Side-chain swaps in a minibinder against a plant glutaredoxin domain

A cysteine from a cysteine-rich stretch marked one end of the site on the target, a glutaredoxin domain-containing protein from Mesangiospermae. All structures and binding outcomes here were computed with a model, not measured.

Target: MQIAQDLPSPIGTTAAGGAGKEPVARNMEAVFENVTHLVSGNAVVVFTLSGCCMCHVVKQLLFGLGVGPTIVELDRDASGRDIYALLLRLSGNRQPVVPAVFVGGKFLGGLETVMACHINGTLVPLLKDAGGLWL

Starting binder, 64 residues: PDEFKESMKKFIKEIAEKYPQLKDILKSMLEAFEEIIEDSEISEEELFEQFLKVLKKIIEVAEA

Backbone model:
Amino acid sequence: MQIAQDLPSPIGTTAAGGAGKEPVARNMEAVFENVTHLVSGNAVVVFTLSGCCMCHVVKQLLFGLGVGPTIVELDRDASGRDIYALLLRLSGNRQPVVPAVFVGGKFLGGLETVMACHINGTLVPLLKDAGGLWL
Amino acid sequence: PDEFKESMKKFIKEIAEKYPQLKDILKSMLEAFEEIIEDSEISEEELFEQFLKVLKKIIEVAEA
């Protein structure tokens, strides 16, 4: 079965899932490359699931700091299952996988890491260095 | 729904007094859960379980 690999800028764009794209676990390298492109092109990216309470907390914290993050809802993304698998590996196979926060193209962590960075005063400098804050 | 919101506010206020460094985070938590209540069909029992779970994580970060 041939798989037409269409690699538009898939994750950072509002790409609708393409009907008839088969399958599958074709190439996690392509998923990695697409995620890398997205997180490098946006100062702050948060991977989420709809209905995730911790994801909502992270979003509100970032909004309160003056950051408008790029949000990717994995349960509504055509590549969401593959991205979730990648994020699980980045977290060291630890749950919960979401929220997964990237700042300046680098994986920062989940809710606990974001909170710890805020409390210890390192979060705002990280956001400024990545260009997520206008100050 | 109003009783649940008031219970959340009360818990959050008590924790914010005990852990002033959490004040911004707890405000964000309250805002997030108020949106979930308004936009979600989640049961109050499940929502309260999630609230306590998240609150526990927040406190653990402050104590680490």

The binder's second helix lay along target C53, H56, V57, Q60 and L61 and reached H118 and I119. Its third helix met target C53, M54, E112, M115 and A116. Each variant was built on the template, meaning the best design so far, and compared with it. Swaps always refer to binder residues.

E35D with V61I made predicted binding weaker. On the second helix, D35 kept the hydrogen bond to target Q60. On the third, I61 still met target E112 and M115 but lost A116, so the larger branched side chain may have fitted less well. The template stayed.

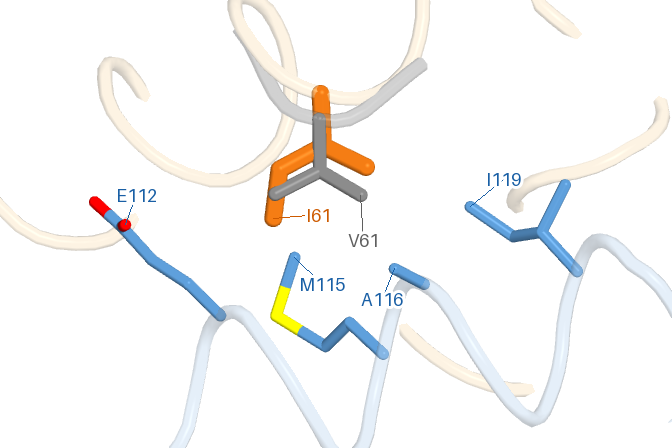
V61I beside target E112, M115, A116 and I119, with the old side chain gray, the new one orange and the target's residues blue. Each close-up shows one of several predicted models, with close polar atoms joined by dashes; some don't hold up in repeat predictions, and the text doesn't count them.

The variant carrying S28F, E31I and A32V showed a large predicted loss of affinity and could not be placed reliably. Binder S28, E31 and A32 had all rested against target Q60, with S28 also on L61 and A32 on H56 and V57. Added bulk on this close-fitting face plausibly pushed the helices apart.

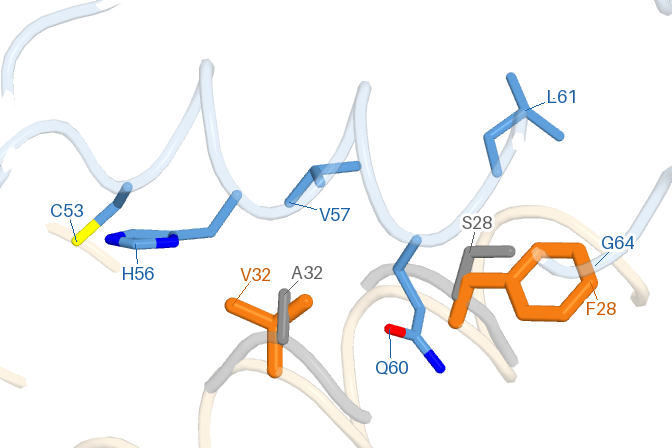
A32V and S28F with target C53, H56, V57, Q60, L61 and G64.

For D24E, M29F, A32M and E35S, the computed verdict was much weaker binding, again without a trustworthy pose. Binder D24 and E35 had hydrogen-bonded to target H118 and Q60, while M29 and A32 had covered V57. Crowding over that valine and disturbed hydrogen bonds were both possible causes.

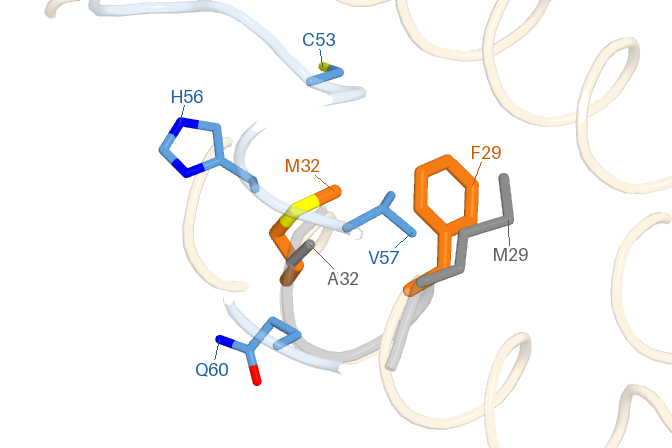
A32M and M29F with target C53, H56, V57 and Q60.

D39R, V54I and A64Q left the modelled hold on the target tighter. On the third helix, V54 had only grazed target M54, V57 and L111, whereas I54 settled against C53, M54 and V57. R39 newly brushed target H56, and position 64 remained without a lasting contact. The extra methylene filling a nonpolar gap seemed the likeliest explanation, though it was not tested alone. This variant became the template.

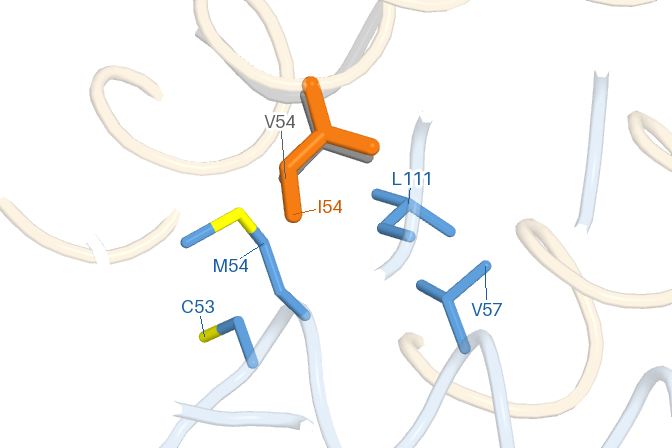
V54I among target C53, M54, V57 and L111.

L22I, F33Y and K57R weakened predicted binding. I22 met target I119 as leucine had, but Y33 lost the phenylalanine's contact with target C53, which binder F51 now touched. R57 kept the salt bridge to target E112 while leaving M54, and binder D24 lost its hydrogen bond to H118. More polar groups at 33 and 57 may have suited the sulfur-containing patch poorly.

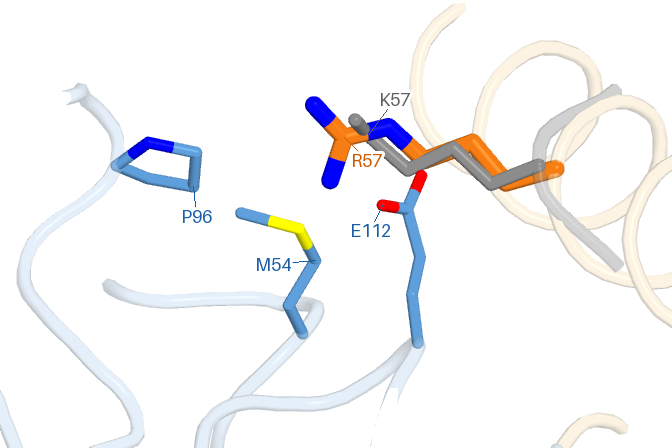
K57R with target M54, P96 and E112.

Compared with the template, the binder with I36A and Q50W showed a steep drop in computed affinity. I36 had covered target C53 and H56, which alanine no longer reached. W50 added target M54 to the glutamine's contact with C53, and binder S28 gained a hydrogen bond to the backbone of target L61. These gains apparently could not offset the lost cover or the bulk of tryptophan.

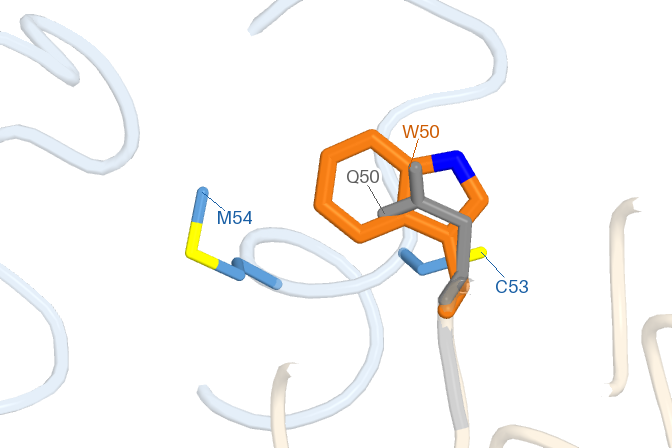
Q50W with target C53 and M54.

The prediction for I25L with V61A was a far weaker interaction. L25 kept the isoleucine's partners, target L61, M115, H118 and I119. A61, however, gave up target E112, M115 and A116 and only skimmed I119. Binder D24 also lost H118, and M29 lost V57. Alanine was probably too short to fill the space at 61.

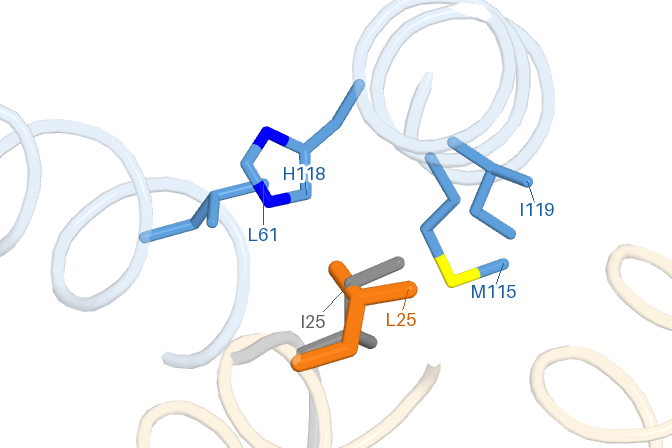
I25L with target L61, M115, H118 and I119.

I36L and K57M tightened the predicted hold. L36 covered target C53 and H56 as before. M57 gave up the lysine's salt bridge to target E112 but lay against M54, L111, E112 and M115, while binder I54 slipped off V57. A flexible nonpolar chain apparently suited this mostly greasy patch better than a charge did. Both swaps entered the template.

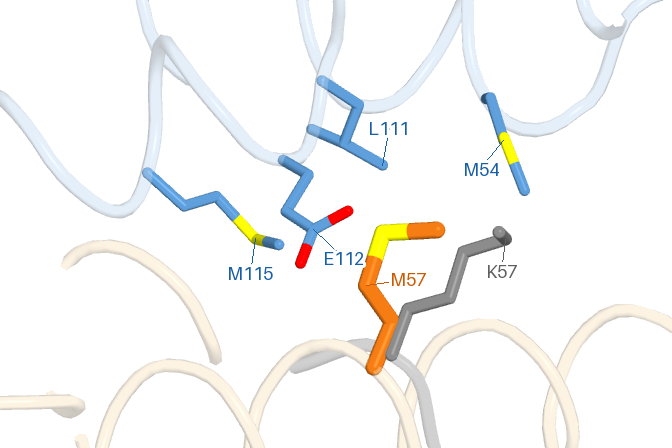
K57M among target M54, L111, E112 and M115.

S28L, M29Y, F33M and I58V made modelled binding much weaker. L28 stayed on target Q60 and L61, V58 stayed on M115, and Y29 added C53 to V57, but M33 kept only a faint touch on C53. Elsewhere, binder L22 gained target M115, and Q50 hydrogen-bonded to the backbone of G51 and C53. Meanwhile binder I25 lost target I119, E31 lost Q60 and A32 lost V57, suggesting that the larger side chains at 28 and 29 had shifted the second helix.

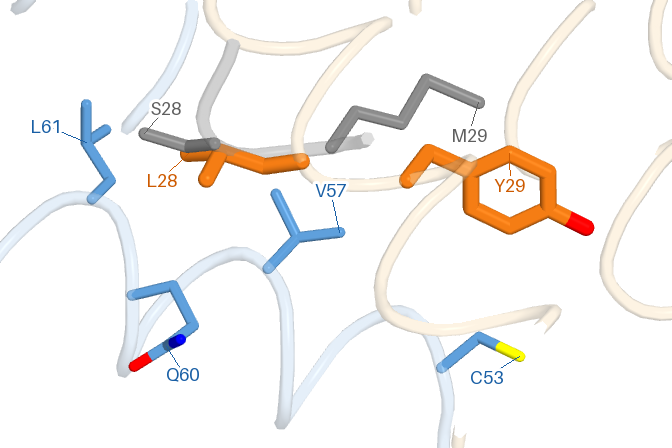
S28L and M29Y with target C53, V57, Q60 and L61.

With D24V, I25M, M57F and V61D, the binder lost much of its predicted affinity, and its placement became uncertain. Valine could not replace the hydrogen bond from D24 to target H118, and the other swaps altered side chains gathered around target M115. D61 would also have put a negative charge on a largely nonpolar surface near target E112. No single cause could be separated.

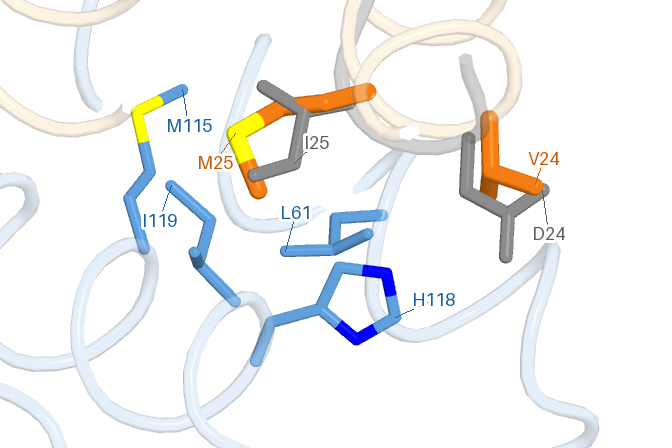
I25M and D24V with target L61, M115, H118 and I119.

For Q21L, A32L, E35K and Q64T, binding was computed to be far weaker, and no dependable pose emerged. In the template, binder Q21 had only brushed target I119, E35 had skimmed H56 and Q60, and Q64 had grazed E112. A32 had sat snugly against H56, V57 and Q60, which made leucine there the main suspect.

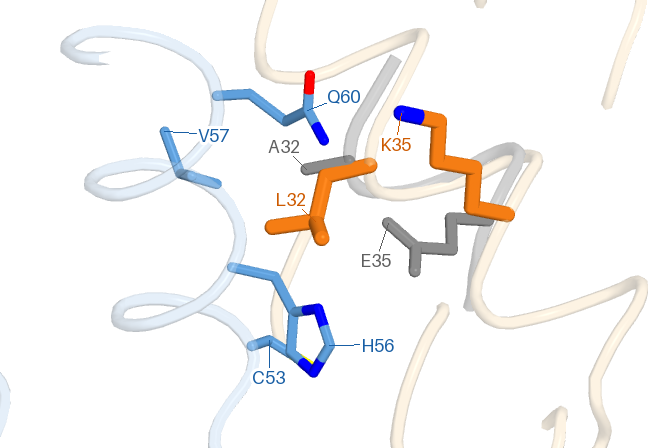
A32L and E35K with target C53, H56, V57 and Q60, the variant laid onto the template's pose.

E35D, E38D and I42M left the predicted hold about as it was. D35 still grazed target H56 but no longer Q60, position 38 stayed out of contact, and M42 in the loop skimmed G51 and C53 as isoleucine had. Binder F33 gained target V57. These edge positions seemed to matter little, hinting that V61I had been the costlier partner of E35D earlier. The template was kept.

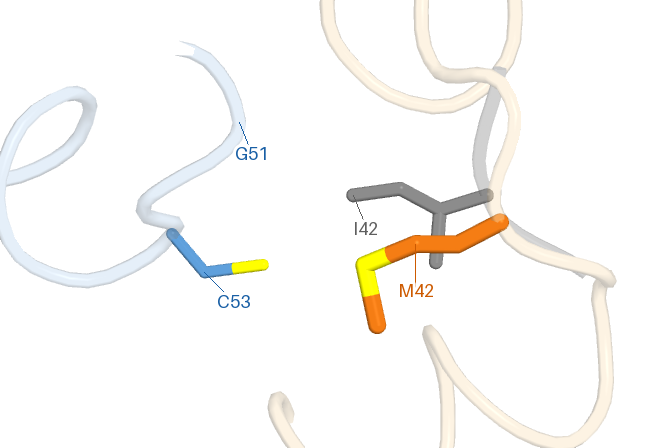
I42M near target G51 and C53.

D24S, M29I, E49R and I58A strengthened predicted binding. S24 kept the hydrogen bond to target H118, I29 stayed on V57, A58 stayed on M115, and position 49 remained off the interface. Binder F33 and I54 both gained target V57, and I54 also reached L111, although I25 lost L61. More compact side chains at 29 and 58 may have let their neighbours settle closer. All these swaps were carried forward.

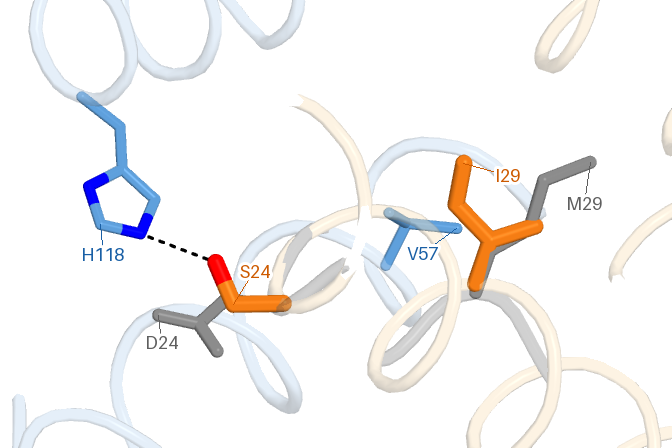
D24S and M29I with target V57 and H118.

Against this template, the variant with S24Y, I25L and L36S showed little change in computed affinity. Y24 traded the hydrogen bond to target H118 for bonds to the backbone of L61 and L65, and lay against L61, G64, L65 and H118. L25 added target L61 to the isoleucine's contacts, while S36 left C53 and only grazed H56. Gains at one end of the helix may have cancelled a loss at the other, and the swaps were not adopted.

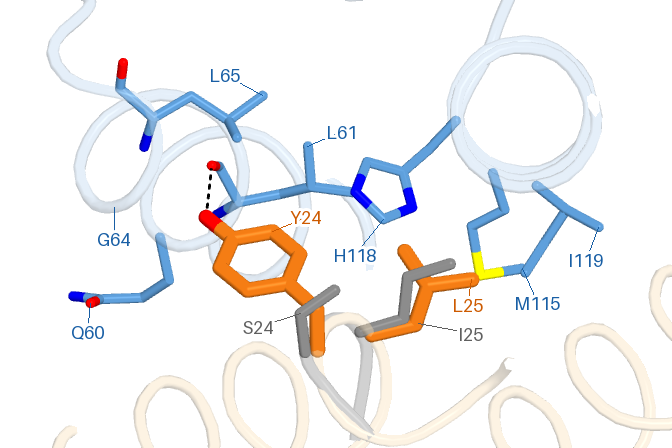
I25L and S24Y with target Q60, L61, G64, L65, M115, H118 and I119.

The predicted result for S28N with V61L was essentially unchanged binding. N28 met target Q60 and L61 as serine had, and L61 of the binder added target E112 to M115, A116 and I119. Binder I29 and I54 both lost target V57. Modest growth seemed tolerable here, so the earlier trouble with isoleucine at 61 may have reflected shape more than size. The template stayed.

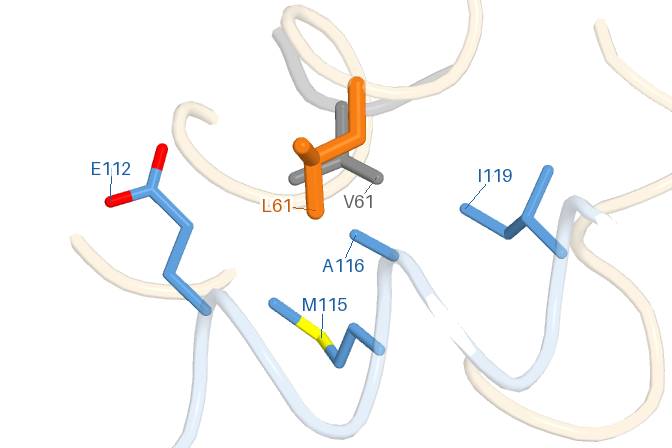
V61L with target E112, M115, A116 and I119.

A32L and I54L left the modelled hold far looser. L32 met target C53 and H56 but lost the alanine's V57 and Q60, and L54 merely grazed C53, M54, V57 and L111, where isoleucine had fitted closely. Binder Q21 gained target I119, but I25 lost it, S28 lost Q60 and F33 lost V57. Leucine at 32 probably propped the interface open, though the changed branching at 54 could have contributed.

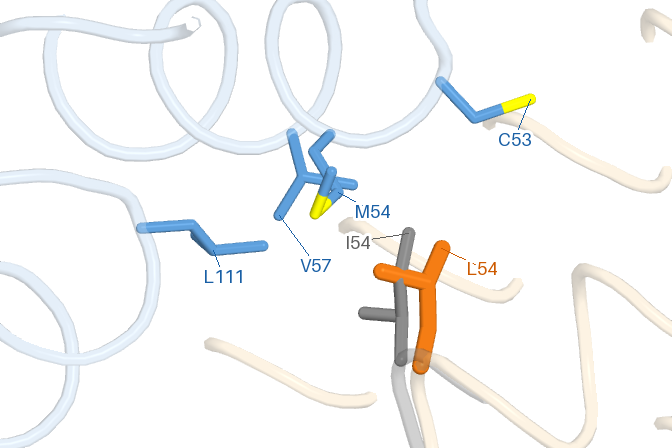
I54L with target C53, M54, V57 and L111.

The best design overall carried D24S, M29I, I36L, D39R, E49R, V54I, K57M, I58A and A64Q. It was predicted to bind far better than the start, with a confidently modelled interface.

Final binder: PDEFKESMKKFIKEIAEKYPQLKSILKSILEAFEELIERSEISEEELFRQFLKILKMAIEVAEQ

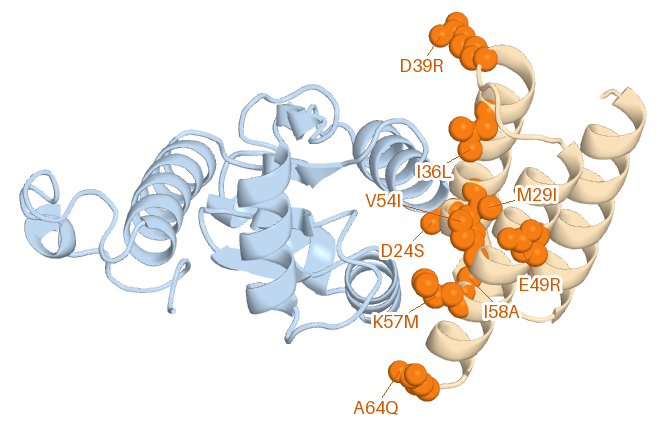
The whole final complex, with the target pale blue, the binder pale orange and the side chains that differ from the start as orange spheres.

The predictions favored close nonpolar cover of this target, with the caveat that swaps were always tested in groups. Around target C53, M54, V57 and L111, they favored isoleucine at binder 54, supported by I29, F33 and L36. Around target M115, they favored methionine over a charged residue at 57, isoleucine or leucine at 25, and valine or leucine at 61, with alanine sufficient at 58. Small polar side chains suited 24, beside target H118, and 28, beside Q60 and L61, although tyrosine was tolerated at 24.

The clearest thing to avoid was anything larger than alanine at binder 32, facing target H56, V57 and Q60, since every such variant fared far worse in the models. The predictions also disfavored variants with large hydrophobic residues at 28, aromatics at 29, tryptophan at 50, or alanine or aspartate at 61.